# Side-chain replacements in a nanobody against a carrier domain

The target was a carrier domain-containing protein from Streptomycetaceae: MPVTAYPGLVAFIADKAEIPIEEVDPERTLEDLSLDSLTLIEIALYIQRAYGIEVPEGDLVLGQKLSEWAAYLDERSGR

The starting binder was a 121-residue nanobody: QVQLVESGGGLVQAGGSLRLSCAASGFTISNSDSHWYRQAPGKEREWVAAIYGSRGSTHYADSVKGRFTISRDNAKNTVYLQMNSLKPEDTAVYYCNVDKKLGLGEYESYWGQGTQVTVSS

Here is the predicted structure of the unmutated complex.
């Protein structure tokens, strides 16, 4: 599933990375955006409050592509 | 006690404009992340726009970009959504959401009760 299915998440990431939302490419990782593990925690908590999806520690990591984040969320949303 | 009170919804003709307001009390929005969401009947709630943190950086969903403007008046502790060039597909209940930053990646999330926007052709 493309990252564009979660536009609020993409906007949150873009804001943390201080880049335009259009530059949040699904093939990029949080590491590629120079984001750190504190920001990973912030994103996981955002996912919980925005989508109601729990993200246990270790399920998502800085080196995963954003498309893999979208796929993770699709699987957890009952898809 | 924290409250978000939305106002400004109503019935408007296609091509028209509305300005939604979300007045916050019980906390200061200046360092908070504020969002507008909307939900049309029978559809999932969708994110519309955001204004983030002390920088006040703004972001928009593709469907509203160029037509809607989110803004914040910190002195009035209020978030706005200026909606121009309204289309029937903008018909929805619009919700204000404010995430108060608690530190170390934690947020406390507050939601308004929603305000109805109906755009007729």
């Amino acid at each position: 599933m493309p990252v564009t299915a979660y536009p609020g998440l993409v906007a949150f990431i873009a804001d943390k990375a201080e880049i335009p939302i259009e530059e949040v490419d699904p093939e990029r990782t949080l590491e590629d955006l120079s984001l750190d593990s504190l920001t990973l925690i912030e994103i996981a908590l955002y996912i919980q409050r925005a989508y109601g999806i729990e993200v246990p520690e270790g399920d998502l990591v800085l080196g995963q592509k954003l498309s893999e984040w979208a796929a993770y969320l699709d699987e957890r949303s009952g898809r | 006690q924290v409250q978000l009170v939305e106002s400004g919804g109503g019935l408007v003709q296609a091509g028209g404009s509305l300005r939604l307001s979300c007045a916050a009390s019980g906390f200061t929005i200046s360092n908070s992340d504020s969002h507008w969401y909307r939900q049309a009947p029978g559809k999932e709630r969708e994110w519309v726009a955001a204004i983030y943190g002390s920088r006040g950086s703004t972001h928009y969903a593709d469907s509203v970009k160029g037509r809607f403007t989110i803004s914040r008046d910190n002195a009035k502790n209020t978030v706005y959504l200026q909606m121009n060039s309204l289309k029937p597909e903008d018909t929805a209940v619009y919700y204000c959401n404010v995430d108060k930053k608690l530190g170390l990646g934690e947020y406390e999330s507050y939601w308004g009760q929603g305000t109805q926007v109906t755009v007729s052709s």

Numbering runs sequentially along each chain, without an antibody scheme. All structures and outcomes here were computed, and none was measured in an experiment.

The site was mostly helical, with one patch around target Ala11, Phe12 and Asp15 and another around Leu38, Glu42, Leu45 and Arg49. The nanobody's CDR2 loop and framework Trp47 covered the first, and its CDR3 loop reached the second. Each step made replacements in the binder and compared the result with the reference, the best design up to that point.

## Step 1: His59Trp and Ser109Thr

This pair was predicted to weaken binding. In CDR2, His59 had touched target Ala11 and hydrogen-bonded to Asp15, while CDR3 Ser109 lay against target Arg49. The variant could not be placed reliably, so its contacts offered no explanation.

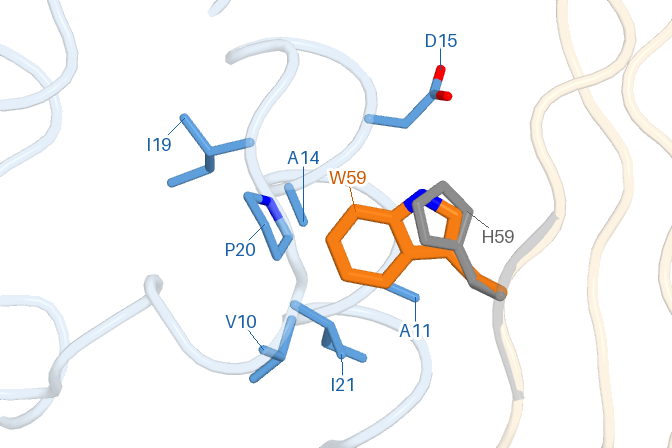
His59Trp (old side chain gray, new orange) is overlaid on the reference pose near target Ala11 and Asp15 (blue). Here and below, any dashes link polar atoms that lie close in one sampled model; the text goes by what most predictions agree on, which may be fewer bonds.

## Step 2: Asp33Gln and Ser109Arg

These replacements brought a large predicted loss and an uncertain pose. CDR1 Asp33 had only grazed target Phe12. Removing its negative charge while adding a positive one beside target Arg49 may have been electrostatically unfavorable.

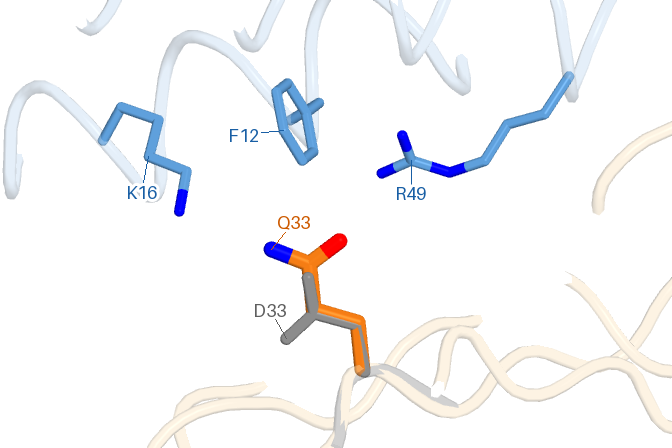
Asp33Gln is overlaid on the reference pose with target Phe12, Lys16 and Arg49.

## Step 3: Tyr52His and Asp99Met

The variant came out behind in the prediction, with no dependable pose. CDR2 Tyr52 had rested against target Phe12 and Asp15, and CDR3 Asp99 had formed a salt bridge with target Arg49. Histidine offers a smaller, more polar ring, and methionine cannot pair charges, so either could have contributed.

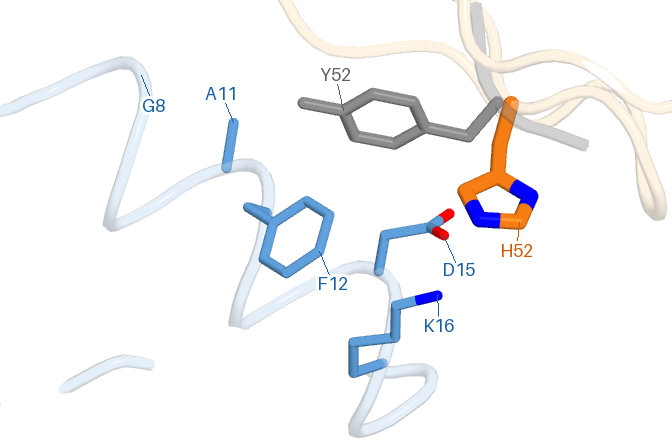
Tyr52His is overlaid on the reference pose beside target Phe12 and Asp15.

## Step 4: Tyr52Phe, Gly105Leu and Ser109Thr

Predicted binding was stronger, and this design became the reference. Phe52 kept tyrosine's contacts and added target Ala11. In CDR3, Gly105 had hardly reached the target, whereas Leu105 settled against its Leu38, Ile41 and Leu45.

The added nonpolar packing plausibly outweighed a fainter contact between Thr109 and target Arg49 and the loss of binder His59's hydrogen bond. No single replacement could be credited.

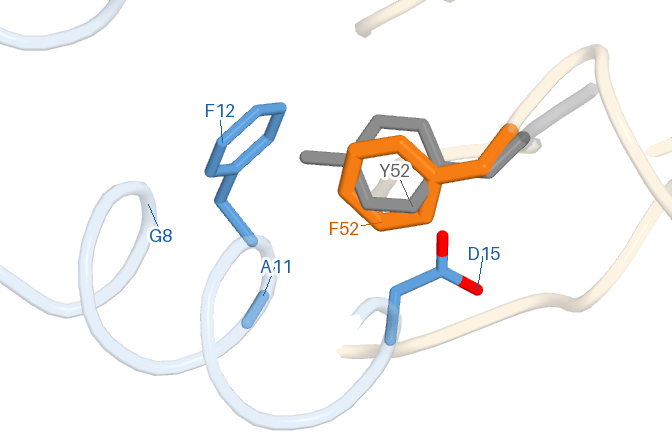
Tyr52Phe is shown with target Gly8, Ala11, Phe12 and Asp15.

## Step 5: Ser57Arg, His59Phe and Asp99Trp

This combination was predicted to bind worse. CDR2 Arg57 traded serine's hydrogen bond to target Asp15 for bonds to the backbone of Ala14 and Ile19. Phe59 extended onto target Ala14 and Ile21, and Trp99 covered target Tyr46, Arg49 and Ala50.

However, the salt bridge at position 99 disappeared, as did those from binder Arg55 to target Asp15 and binder Lys65 to target Glu22. Broader packing apparently did not repay the lost charge pairs.

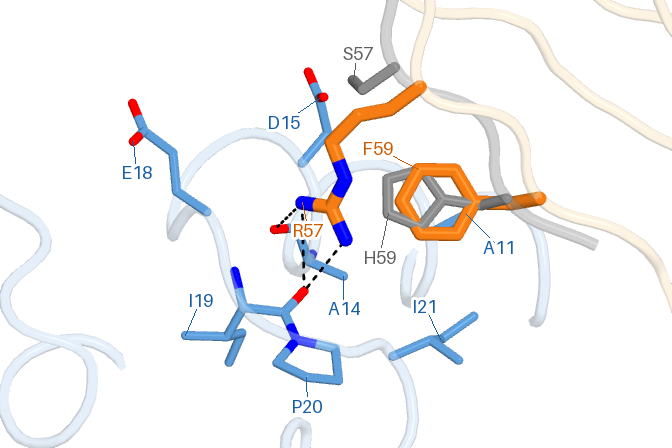
His59Phe and Ser57Arg are shown near target Ala14, Asp15, Ile19 and Ile21.

## Step 6: Arg55Met, Asp99His and Thr109Leu

The result was a predicted loss. CDR2 Arg55 had paired with target Asp15 and touched Glu18, but Met55 made no lasting contact. His99 reached target Tyr46 and hydrogen-bonded to Arg49 in place of the salt bridge, while Leu109 leaned on that same arginine. Neutral contacts again seemed a poor exchange for charged ones.

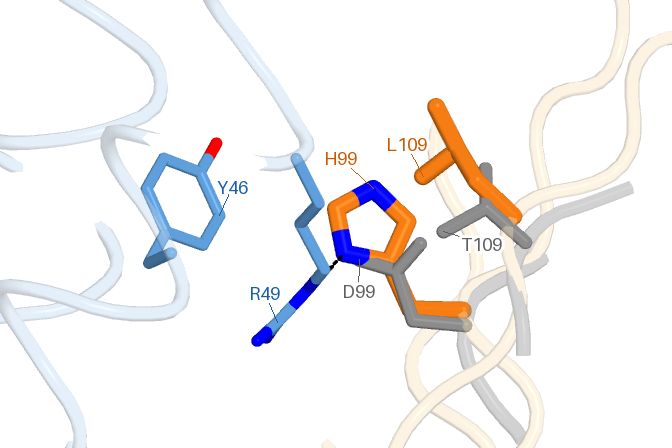
Asp99His and Thr109Leu are shown with target Tyr46 and Arg49.

## Step 7: Ser57Tyr, Asp99Arg and Leu105Pro

Predicted binding was far weaker, and the pose was unresolved. Arg99 put a positive charge where aspartate had paired with target Arg49, a likely source of repulsion. Proline may also have constrained CDR3 while giving up leucine's reach, and tyrosine added bulk where Ser57 had bonded to target Asp15.

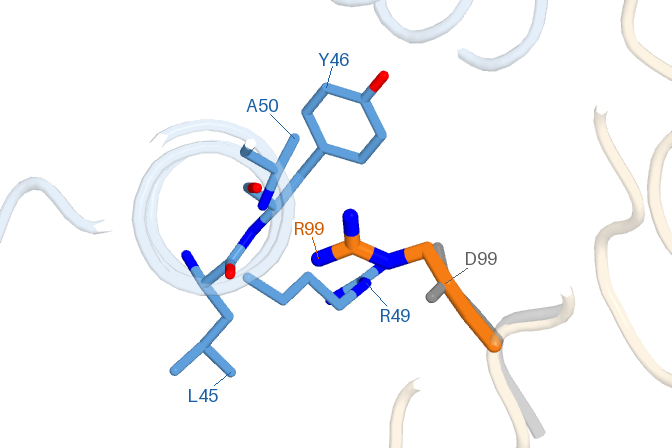
Asp99Arg is overlaid on the reference pose near target Tyr46 and Arg49.

## Step 8: Ser57Thr, Leu105Met and Tyr107Lys

This variant fell far behind in the prediction and had no reliable placement. The first two replacements were chemically modest. CDR3 Tyr107, however, had hydrogen-bonded to target Glu42 and lain against Arg49, so exchanging its ring for a positive chain was a plausible cause.

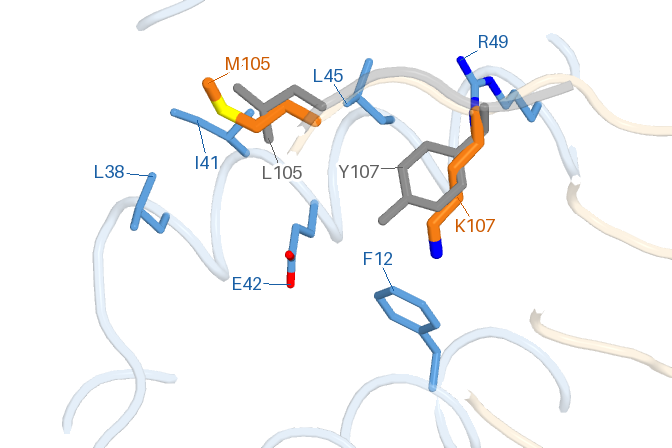
Leu105Met and Tyr107Lys are shown near target Leu38, Glu42, Leu45 and Arg49.

## Step 9: Ser57Lys, His59Trp and Leu104Phe

Together these gave a predicted gain and were carried forward. Trp59 kept histidine's contacts, added target Ala14 and Ile21, and hydrogen-bonded to Asp15, which Lys57 only brushed after replacing serine's bond. In CDR3, Phe104 met target Leu38 more fully than leucine had, and Tyr107 gained contact with target Leu45.

Tryptophan combines a broad ring with a hydrogen-bond donor, which may suit this partly polar patch. Yet it had also been part of the predicted loss in step 1, so any benefit probably depended on the surrounding sequence.

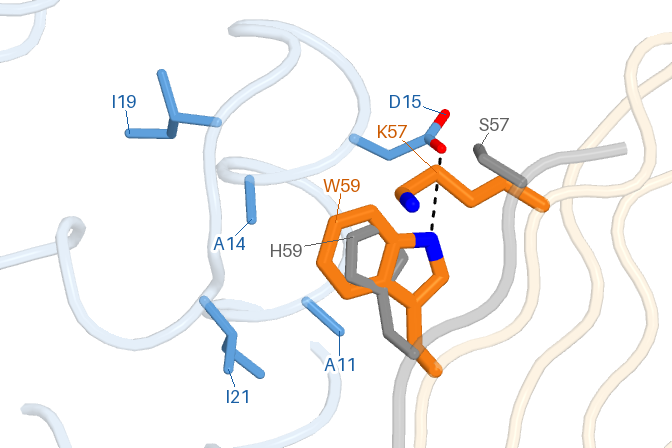
His59Trp and Ser57Lys are shown with target Ala11, Ala14, Asp15 and Ile21.

## Step 10: Phe52Leu and Tyr107Phe

The pair was predicted to weaken binding greatly, leaving the pose in doubt. Leu52 removed the flat ring that had covered target Ala11, Phe12 and Asp15. Phe107 kept a ring where tyrosine had met target Leu45 and Arg49, but lacked its hydroxyl. Their effects could not be separated.

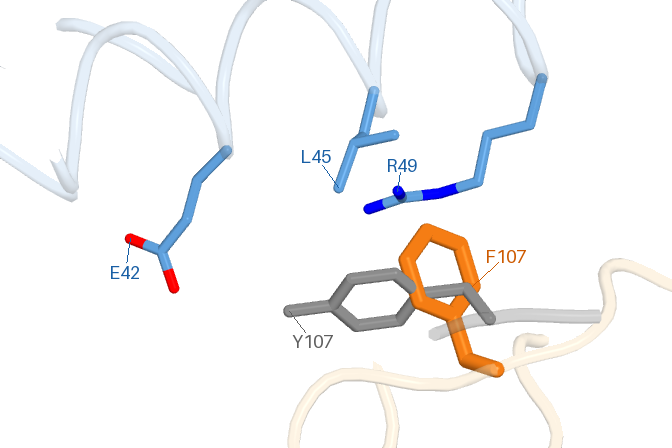
Tyr107Phe is overlaid on the reference pose with target Glu42, Leu45 and Arg49.

## Step 11: Arg55Lys and Leu105Gln

This design came out ahead in the prediction and took over as the reference. Gln105 gave up leucine's packing against target Leu38 and Leu45 but still touched Ile41, and it hydrogen-bonded to Glu42 and the Leu38 backbone. Binder Tyr107 also gained packing and a hydrogen bond with target Glu42.

These polar links may have outweighed the losses: Lys55 merely skimmed target Glu18, where arginine had made a salt bridge, and Phe104 no longer rested on target Leu38.

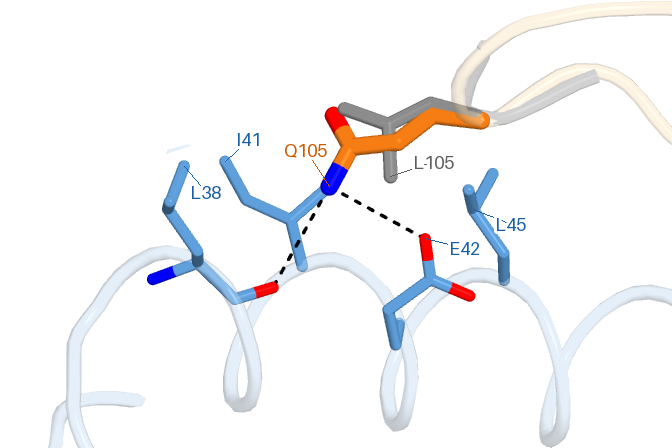
Leu105Gln is shown with target Leu38, Ile41, Glu42 and Leu45.

## Step 12: Phe52Ile and Tyr107Leu

A large predicted loss followed, with no trustworthy pose. Both aromatic rings gave way to branched chains, and leucine could not reproduce Tyr107's hydrogen bond to target Glu42. Hydrophobicity alone seemed insufficient at one or both positions.

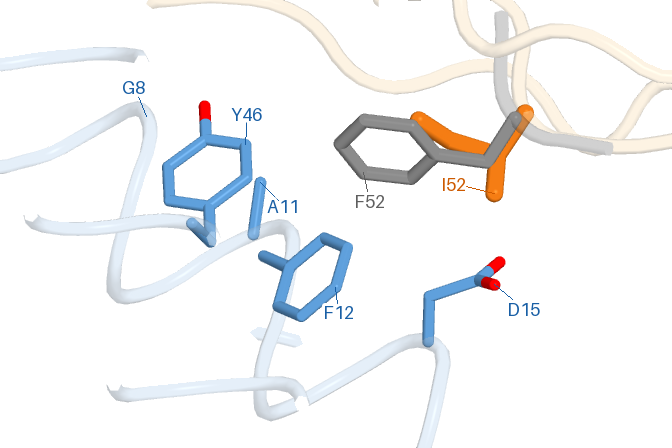
Phe52Ile is overlaid on the reference pose near target Ala11, Phe12 and Asp15.

## Step 13: Asp33Tyr, His35Ser and Phe52Ile

The variant was predicted to bind much worse, and its placement was uncertain. In CDR1, Asp33 had lightly touched target Phe12 and Arg49, and His35 had grazed target Tyr46. Losing the well-seated Phe52 ring was a plausible cause, though the CDR1 changes could also have mattered.

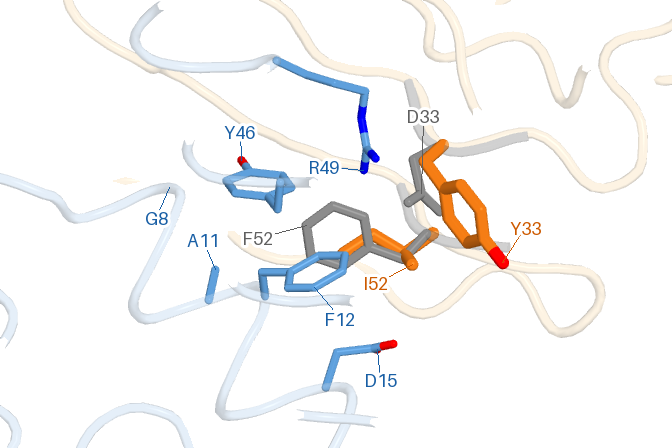
Phe52Ile and Asp33Tyr are overlaid on the reference pose near target Phe12, Tyr46 and Arg49.

## Step 14: Asp99Ser and Tyr107Leu

Predicted binding was much weaker, without a settled pose. Both original residues had engaged target Arg49, aspartate through its charge and tyrosine through packing. Replacing them together probably undermined CDR3's hold on that helix.

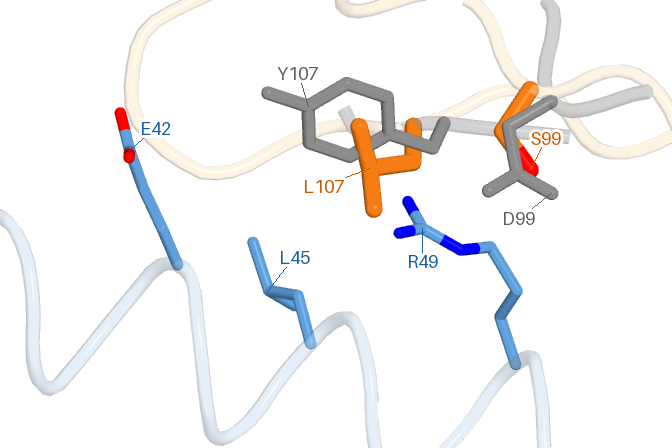
Tyr107Leu and Asp99Ser are shown with target Glu42, Leu45 and Arg49.

## Step 15: Asp33Tyr, Lys57Arg and Tyr107Phe

This set finished far behind in the prediction and could not be positioned with confidence. Asp33 and Lys57 had made only marginal contacts, whereas Tyr107's hydroxyl had bonded to target Glu42. Its removal may have mattered, as may the added bulk at position 33.

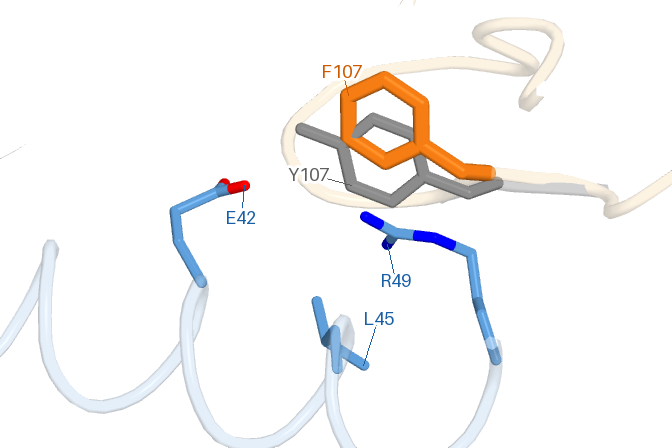
Tyr107Phe is overlaid on the reference pose beside target Glu42, Leu45 and Arg49.

## Step 16: Asp33Ala, Phe52Leu and Asp99Glu

These replacements produced a large predicted loss and an unreliable pose. Glu99 preserved the charge that had paired with target Arg49, but on a longer chain. Because the Phe52 ring and Asp33 charge were removed too, glutamate's own effect remained unknown.

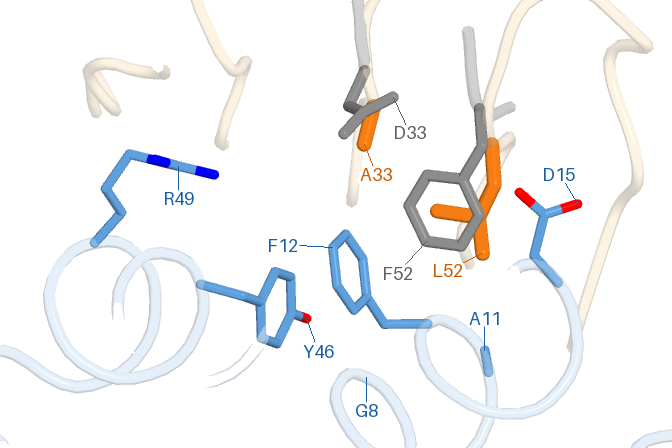
Phe52Leu and Asp33Ala are shown near target Phe12, Asp15 and Arg49.

## The final design and what this target favors

The best design was the reference from step 11: QVQLVESGGGLVQAGGSLRLSCAASGFTISNSDSHWYRQAPGKEREWVAAIFGSKGKTWYADSVKGRFTISRDNAKNTVYLQMNSLKPEDTAVYYCNVDKKLGFQEYETYWGQGTQVTVSS

It carried Tyr52Phe, Arg55Lys, Ser57Lys, His59Trp, Leu104Phe, Gly105Gln and Ser109Thr. It was predicted to bind far better than the starting nanobody, with a confidently modelled interface that also included a salt bridge from framework Glu44 to target Arg79.

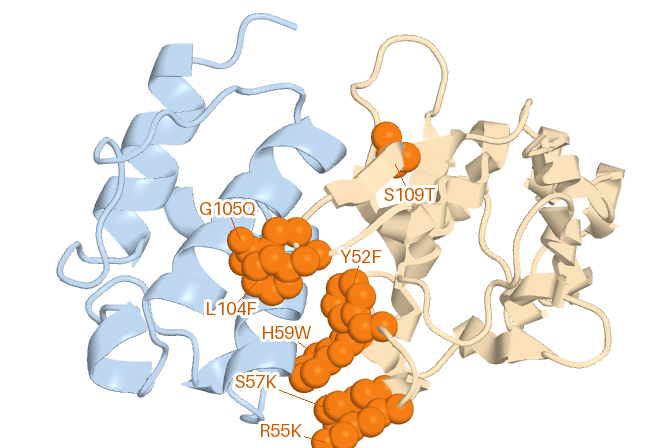
The final complex shows the target in pale blue, the binder in pale orange and side chains that differ from the start as orange spheres.

On the first patch, the predictions favored aromatic side chains: binder Trp47 over target Pro7, Gly8 and Ala11, Phe52 against target Phe12, and Trp59 reaching target Ile21 while donating a hydrogen bond to Asp15.

On the second, they favored packing combined with polar partners. Binder Asp99 supplied a negative charge for target Arg49, with Thr109 alongside. Gln105 and Tyr107 both hydrogen-bonded to target Glu42 while covering its Ile41 and Leu45, respectively.

The predictions argued against aliphatic chains or histidine at binder position 52, and against replacing Asp33, Asp99 or Tyr107. Every variant with such a change fell behind, although each also carried other replacements, so these preferences remain inferences from combinations.